Target, a protein containing a DnaA C-terminal domain, from a candidate division WWE3 bacterium: MITTKIPYNRKVGLNICNNFLKLIDKNNITYLDLVFKTNEREAIGRRILIIIFLLEEYSIEGIVGKLKCGKSTVSIIKKDLSLYKGSREDLLTFLAKVYYEQFGKRKTLQTGGSRTISGTKQLFGLGNHNSDDNKPVPMYRI

Starting binder, a 114-residue nanobody: QVQLVESGGGLVQAEGSLRLSCLVSGDVFRFIFLGWYRQAPGKQREFVARIAFDGSIEYADSVRGRFTISKDNSKKTLYLQMGSLQPEDTAVYYCRLLARTIYWGQGTQVTVSS

Folding the sequences together gives this model.
Amino acid sequence: MITTKIPYNRKVGLNICNNFLKLIDKNNITYLDLVFKTNEREAIGRRILIIIFLLEEYSIEGIVGKLKCGKSTVSIIKKDLSLYKGSREDLLTFLAKVYYEQFGKRKTLQTGGSRTISGTKQLFGLGNHNSDDNKPVPMYRI
Amino acid sequence: QVQLVESGGGLVQAEGSLRLSCLVSGDVFRFIFLGWYRQAPGKQREFVARIAFDGSIEYADSVRGRFTISKDNSKKTLYLQMGSLQPEDTAVYYCRLLARTIYWGQGTQVTVSS
Repeated sequence: MITTKIPYNRKVGLNICNNFLKLIDKNNITYLDLVFKTNEREAIGRRILIIIFLLEEYSIEGIVGKLKCGKSTVSIIKKDLSLYKGSREDLLTFLAKVYYEQFGKRKTLQTGGSRTISGTKQLFGLGNHNSDDNKPVPMYRI
Repeated sequence: QVQLVESGGGLVQAEGSLRLSCLVSGDVFRFIFLGWYRQAPGKQREFVARIAFDGSIEYADSVRGRFTISKDNSKKTLYLQMGSLQPEDTAVYYCRLLARTIYWGQGTQVTVSS
């Protein structure tokens, strides 16, 4: 008798995760809350930011200071990125869009955030950053 | 509909100064990076200076101490103040905005004569 069961292994787990990501959309986005733990989602978000800064040619030291991450973590991601064979510009454009969406018009008025996120609402003329003449006049709205 | 228009380029003698401007027009709420790149004849485009979303500023080593990047939010304008110019600074200078996508300006020529 031939069995049709497939034993669980790492390849099966990776394929299930990839299939989940292909099938997720606005109608089932809340399933993310059950499938990914908070710390896993935070790690993915930080990896995305690290990739964006690496594509912008920031030094490892610069990224470590901005994102509260380990130097070895950035070095590993830099190595992974060096092996990426797709268009770096297309990758940057996509990841930048992902990052940009967290600035939703009213949801950027948060009470706090990570070190890397908490500084963003001050970029557009709040007067705390090195801008020309240091005027707190927003160039763009939140 | 986002457009970047550079101006202020031209011919300047060595050790001179020049100020570049980049007018940002269109419906842009925020930026991730806003900065300057340059391309000399026969060379690859290279980073010059940028302002990040957190207000931090980065310069290429070749221009650090000579160039100053700034912006005026009320005029939607990015600036590059270039001092102590050398012939090696001769290039087309491009304004670049990373927001929802990457935007480039058309470039402005800077020529430094000896």

The site is mostly helical. On one side, the target's I52, F53 and Y58 form a hydrophobic patch bordered by E56 and K66, which the starting binder meets with F33, CDR2 and R96. On the other, the target's A96, Y99, Y100 and F103 face CDR1, with CDR3 reaching along L92, Y100 and E101. The target's F124 rests against the binder's F31 and N73.

Residues are numbered sequentially along each chain, with no antibody numbering scheme. All structures and effects on binding described here are computed, not measured. Each mutant is made from, and compared with, the baseline, meaning the best design so far.

## Mutant 1: R50V/E58S

R50V/E58S ranks higher than the starting design and becomes the baseline. In CDR2, the binder's R50 forms a salt bridge with the target's E56 and hydrogen bonds to that residue's backbone and to Y58. Valine keeps only packing against Y58. Serine at binder position 58 still lies on that tyrosine and adds a hydrogen bond to the target's E57 backbone. Removing a glutamate near two target acids may help, but the swaps come together and the pose shifts, so neither can take the credit.

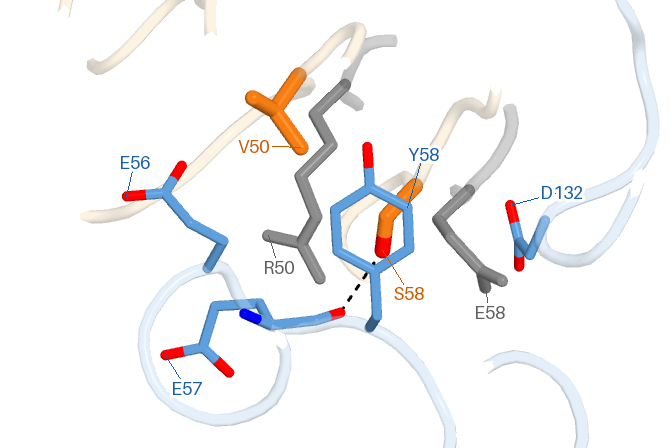
R50V/E58S beside the target's E56, E57 and Y58, with old side chains in gray, new ones in orange and target residues in blue. Here and below, any dashes link polar atoms that lie close in one sampled model; the text goes by what most predictions agree on, which may be fewer bonds.

## Mutant 2: I32L/V50N

Predicted binding is stronger with I32L/V50N, and both swaps are carried forward. Leucine in CDR1 touches the same target residues as isoleucine: A96, Y99 and Y100. The clearer change is N50, which keeps valine's contact with the target's Y58 and adds hydrogen bonds to the side chain and backbone of E56. A neutral amide plausibly suits this acidic edge. The binder also shifts, bringing its V24, G26 and F31 to the target's F124, T120 and L123, respectively.

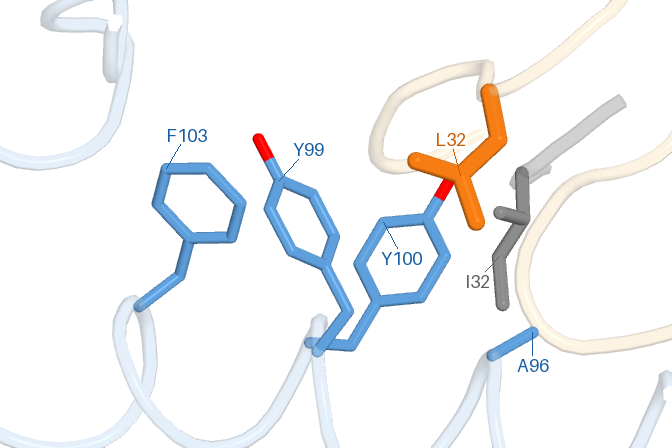
I32L among the target's A96, Y99, Y100 and F103.

## Mutant 3: N50D/F53L

N50D/F53L ranks far lower, so the baseline stays. Aspartate is almost the same shape as asparagine, but it replaces the hydrogen bonds to the target's E56 with a negative charge close to that acid. Repulsion is a likely cost, despite a new hydrogen bond to the target's Y58. Binder residue 53, also in CDR2, moves from the target's M139 to F103 and may contribute too.

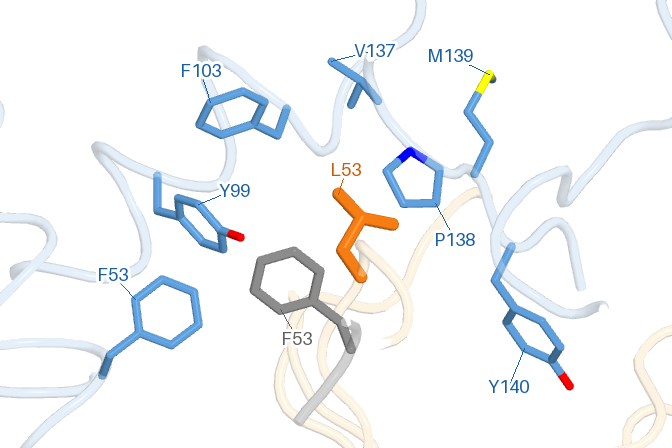
The binder's F53L with the target's F53, Y99, F103 and M139.

## Mutant 4: F29L/S58G

With F29L/S58G, predicted binding is much weaker, and the pair is dropped. The binder's F29 packs against the target's Y100 and F103, whereas leucine makes only a backbone hydrogen bond with L123. Glycine gives up serine's bond to the target's E57 backbone and hardly reaches Y58. The binder's N50 also loses the E56 backbone, suggesting that CDR2 sits less securely.

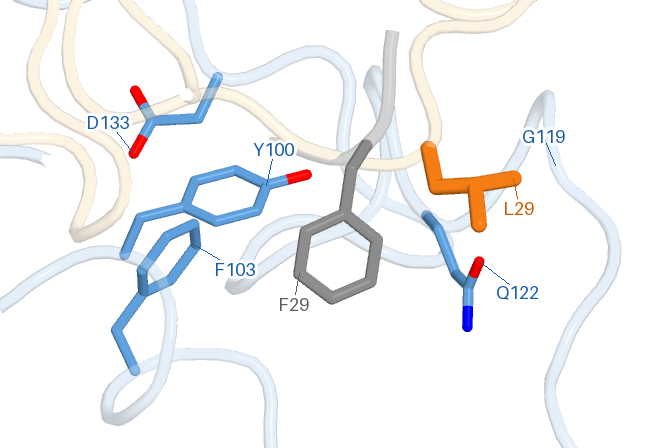
F29L near the target's Y100, F103, G119 and Q122.

## Mutant 5: L32V/I102T

L32V/I102T falls far below the baseline. The shorter valine retains the target's Y99 and Y100 but no longer reaches A96. In CDR3, threonine loses isoleucine's packing on the target's E89 and only grazes T93. Contacts with the target's T120, L123 and F124 also disappear as the pose moves. Both swaps remove hydrocarbon from the face of one helix, which probably loosens the fit.

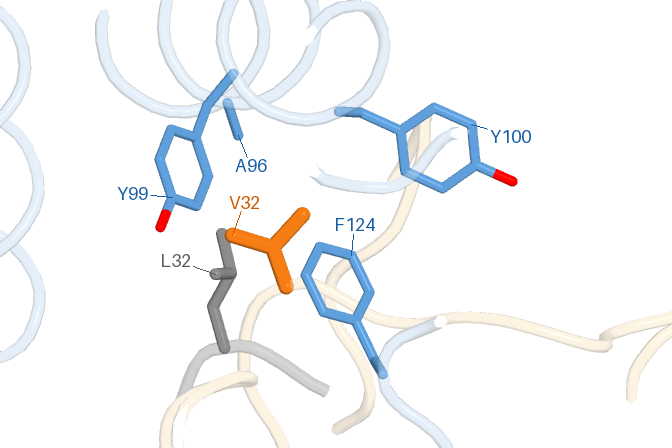
L32V against the target's A96, Y99 and Y100.

## Mutant 6: A52Y/F53L

Predicted binding drops sharply for A52Y/F53L, which is set aside. The binder's A52 packs on the target's F53 and hydrogen-bonds through its backbone to Y58. Tyrosine keeps both interactions and extends to the target's K66 and Y99, while the neighboring leucine makes little contact. Meanwhile, the binder's L32 loses the target's Y100, and V24 loses F124. The larger ring may gain local contacts by pushing the binder out of place, though F53L could share the blame.

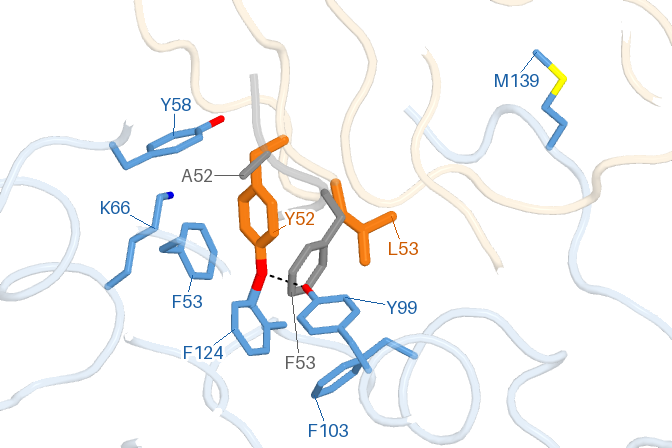
The binder's A52Y/F53L beside the target's F53, Y58, K66, Y99 and F103.

## Mutant 7: F31I/N50F

F31I/N50F ranks far lower and is discarded. It yields no reliable model of the complex, so its new contacts are unknown. In the baseline, the binder's F31 packs on the target's L123 and hydrogen-bonds through its backbone to Y100. Isoleucine might fit there poorly, while a phenyl ring at binder position 50 cannot make asparagine's hydrogen bonds to the target's E56 and may crowd Y58.

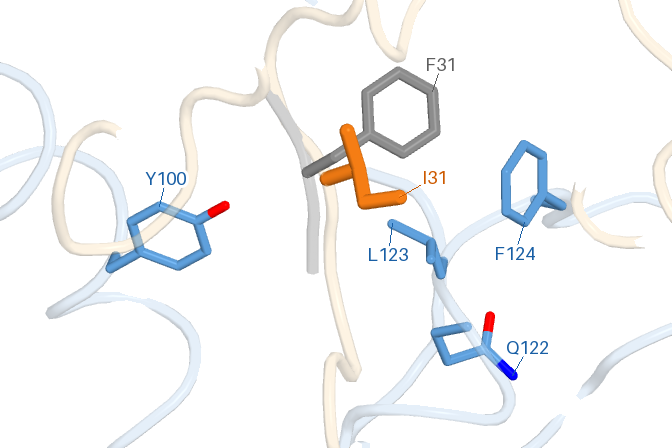
F31I, laid onto the earlier design's pose, near the target's Y100, L123 and F124.

## Mutant 8: F33T/L97W

Much weaker binding is predicted for F33T/L97W, and its placement on the target is uncertain. The baseline's F33 spans the target's I52, F53, E56 and Y58, a patch that threonine is probably too small to cover. In CDR3, tryptophan adds considerable bulk where leucine meets the target's L123. Either change could disrupt docking, and neither is kept.

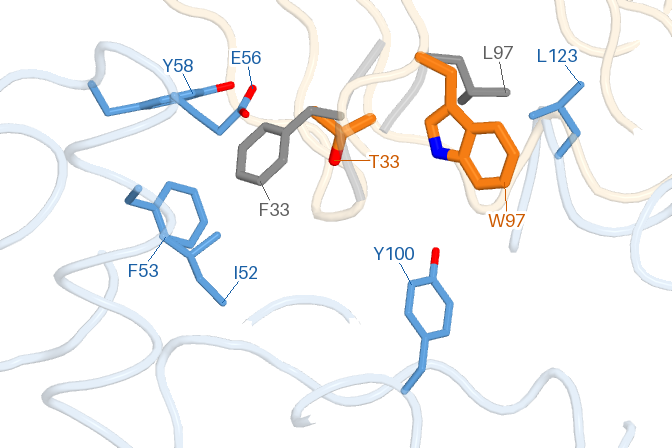
F33T/L97W, laid onto the earlier design's pose, with the target's I52, F53, E56, Y58 and L123.

## Mutant 9: F29V/L97M

F29V/L97M ranks about level with the baseline, which remains in place. Neither new side chain holds a steady contact, so the binder's F29 packing on the target's Y100 and F103 is lost, as is L97 packing on L123. Those contacts appear dispensable, although the shifted pose may compensate by bringing the binder's L98 against the target's E56.

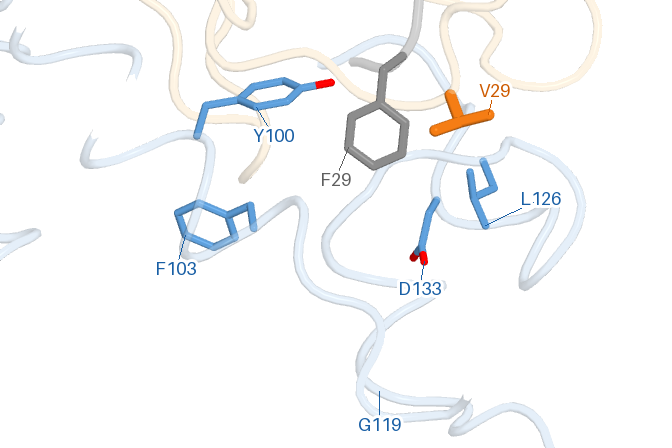
F29V near the target's Y100, F103 and G119.

## Mutant 10: F33R/I57P

Ranking far lower, F33R/I57P is rejected, and no dependable pose emerges. Arginine could in principle pair with the target's E56, but it replaces the ring that covers I52, F53 and Y58 with a charged group. The binder's I57 only brushes the target's Y58, yet proline there could distort the CDR2 backbone. Both replacements of the binder's F33 accompany large losses, which suggests that the ring matters, though neither isolates it.

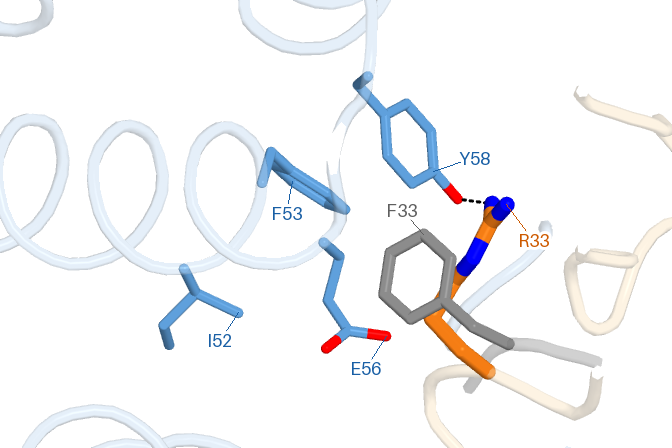
F33R at the target's I52, F53, E56 and Y58.

## Mutant 11: F29N/I57L

Predicted binding is essentially unchanged by F29N/I57L, so it is not adopted. Asparagine trades packing on the target's Y100 and F103 for a backbone hydrogen bond with L123. Leucine, like isoleucine, scarcely meets the target's Y58. Since binder position 29 accepts both valine and asparagine, S58G looks the likelier cause of the loss in mutant 4.

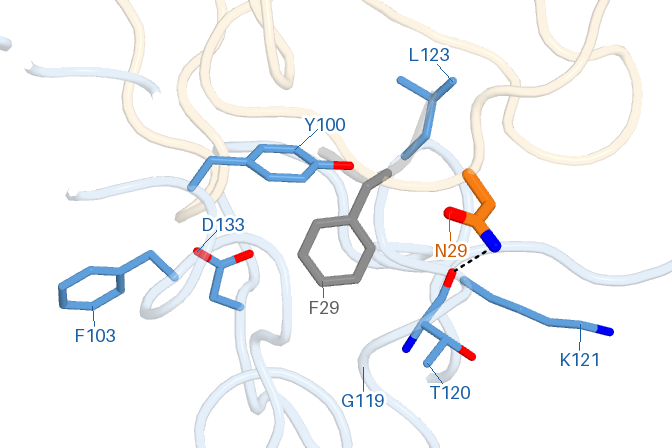
F29N with the target's Y100, F103 and L123.

## Mutant 12: R30I/F53M

R30I/F53M ranks higher and takes over as the baseline. The binder's R30 packs on the target's Y100 and F103, with a backbone hydrogen bond to Y100. Isoleucine loses that bond but keeps the packing and adds the target's Q122. Methionine at binder position 53 lies on the target's F103 rather than M139. In the adjusted pose, the binder's L32 also reaches F103, and its A99 meets the target's Y100. Closer nonpolar packing around these rings is a plausible explanation, with each swap's share unknown.

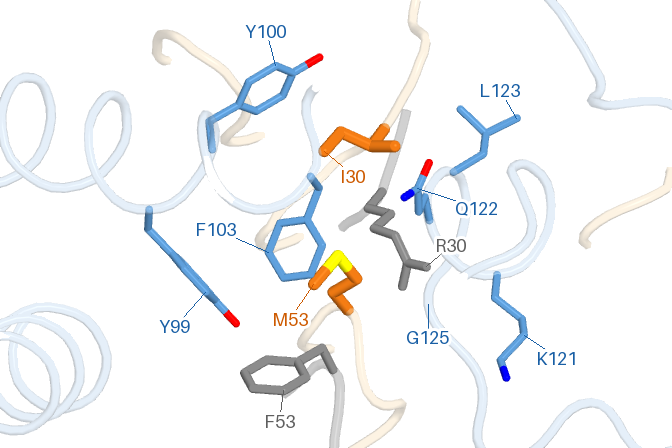
The binder's R30I/F53M around the target's Y99, Y100, F103 and Q122.

## Mutant 13: I30F/L98T

I30F/L98T leaves the ranking about where it was and is not carried forward. Phenylalanine retains the target's Y100 and F103 but loses Q122. In CDR3, threonine exchanges leucine's packing on the target's L92 and A96 for a hydrogen bond to E56. The binder's I102 moves onto the target's L92, and W104 bonds to E89, so gains and losses may cancel.

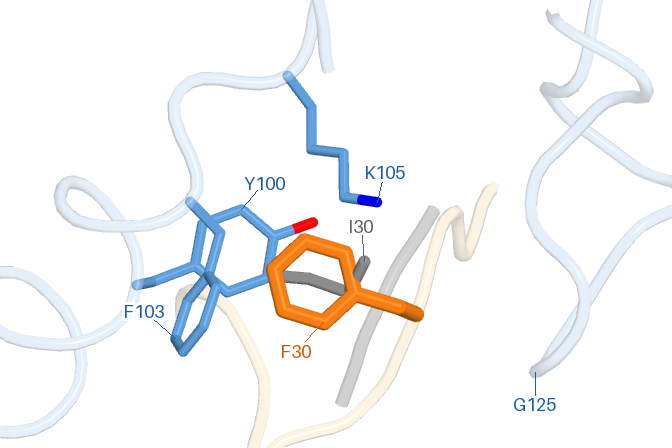
I30F by the target's Y100 and F103, with the old binder laid onto the new pose.

## Mutant 14: M53F/S56M

Predicted binding weakens with M53F/S56M, and the baseline holds. The restored phenylalanine at binder position 53 touches the target's Y99 and F124 instead of F103. Methionine at binder position 56 keeps the backbone bond to the target's Y58 and packs on Y58, G62 and K66, but lacks serine's hydrogen bond to K66. The added packing seems not to repay what is lost at one or both positions.

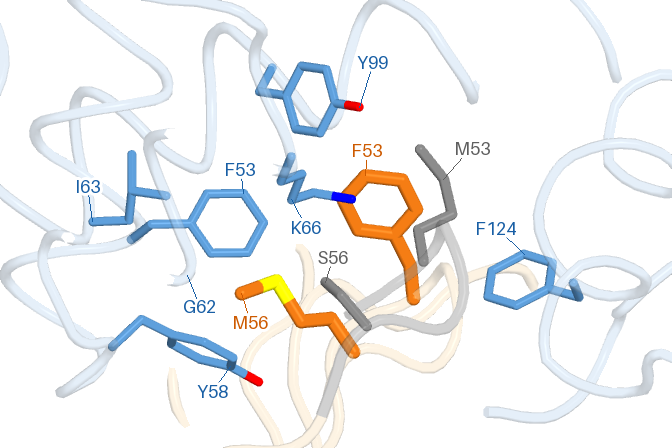
The binder's M53F/S56M with the target's Y58, G62, K66, Y99 and F124.

## Mutant 15: G55D/S56Q

There is no real change in rank for G55D/S56Q, and the baseline is retained. Binder position 55 has no lasting target contact as either glycine or aspartate. Glutamine loses serine's hydrogen bond to the target's K66, but packs along K66 and Y58 and bonds to the G62 backbone. That particular bond to lysine therefore appears replaceable.

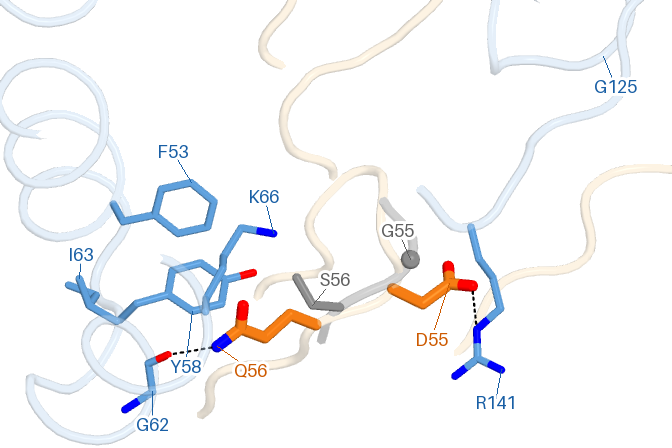
G55D/S56Q near the target's Y58, G62 and K66.

## Mutant 16: S56Q/S58P

S56Q/S58P ranks far lower and is left behind. Both new residues pack on the target's Y58, but the hydrogen bonds from the two serines to the target's E57, Y58 and K66 are gone. The binder's N50 and A52 also lose their packing. Because S56Q is tolerated in mutant 15, proline is the stronger suspect: it has no hydrogen-bond donor and constrains the backbone.

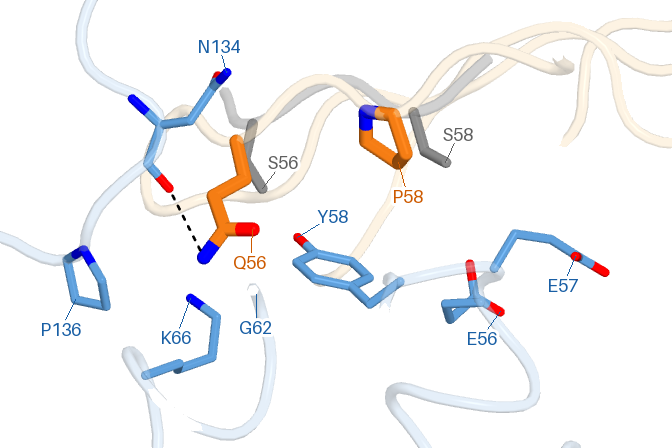
S56Q/S58P beside the target's E57, Y58, G62 and K66.

## Mutant 17: F29D/S58F

For F29D/S58F, predicted binding is far weaker, and neither swap is kept. The binder's F29, which rests on the target's R106 in this baseline, gives way to an aspartate with a backbone bond to G119. Phenylalanine at binder position 58 packs on the target's Y58 and G62 but cannot make serine's bond to E57. The binder's I30 and L32 both leave the target's F103. Given the tolerance seen at position 29, S58F is the likelier cause, though the new charge may also matter.

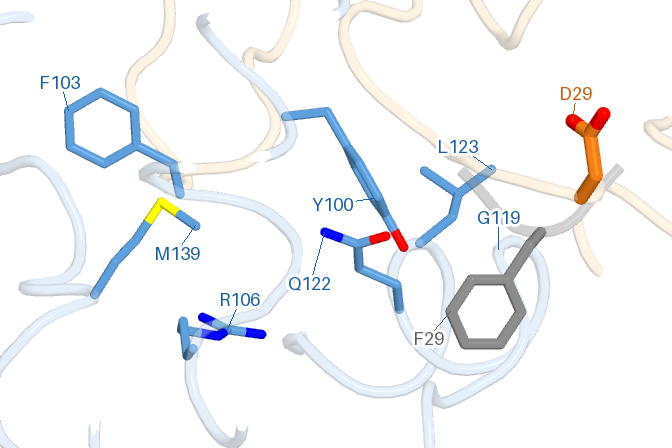
F29D with the target's F103, R106 and G119.

## The final design

The best design overall is mutant 12, which differs from the start by R30I/I32L/R50N/F53M/E58S. It ranks far higher than the starting nanobody, and its interface is predicted with confidence.

Final sequence: QVQLVESGGGLVQAEGSLRLSCLVSGDVFIFLFLGWYRQAPGKQREFVANIAMDGSISYADSVRGRFTISKDNSKKTLYLQMGSLQPEDTAVYYCRLLARTIYWGQGTQVTVSS

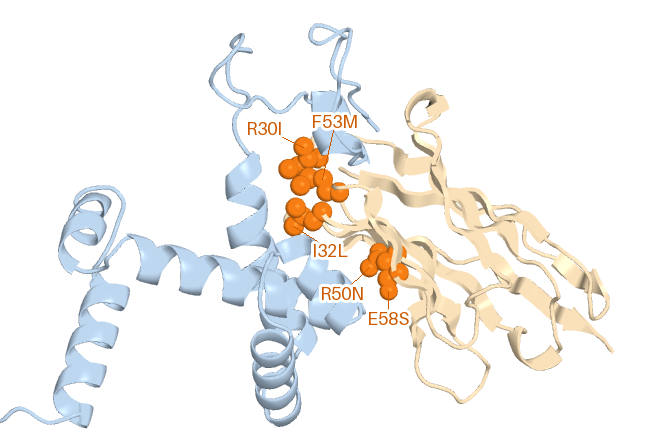
The final complex, with the target in pale blue, the binder in pale orange and side chains that differ from the start as orange spheres.

## What the target wants

The predictions favor nonpolar coverage of two aromatic patches. The binder's F33 covers the target's I52, F53 and Y58, with a small A52 alongside. The binder's I30, L32 and M53 gather around the target's F103, with I30 and L32 also covering Y100, while F31 meets L123 and F124.

At the target's acidic edge, the models favor neutral hydrogen-bond donors: binder N50 for E56, and binder S58 for the E57 backbone. Salt bridges from the binder's D54, R96 and R100 to the target's K66, E56 and E101, respectively, persist in the final model but are untested. Binder positions 29, 55, 56 and 98 allow some variation.

The predictions argue against an acid or a large ring at binder position 50, bulk at 52, a shorter side chain at 32, leucine at 53, and replacing F33 or S58. Every mutant carries two swaps, so these preferences are inferences, best supported where a pattern recurs, as at positions 33 and 58.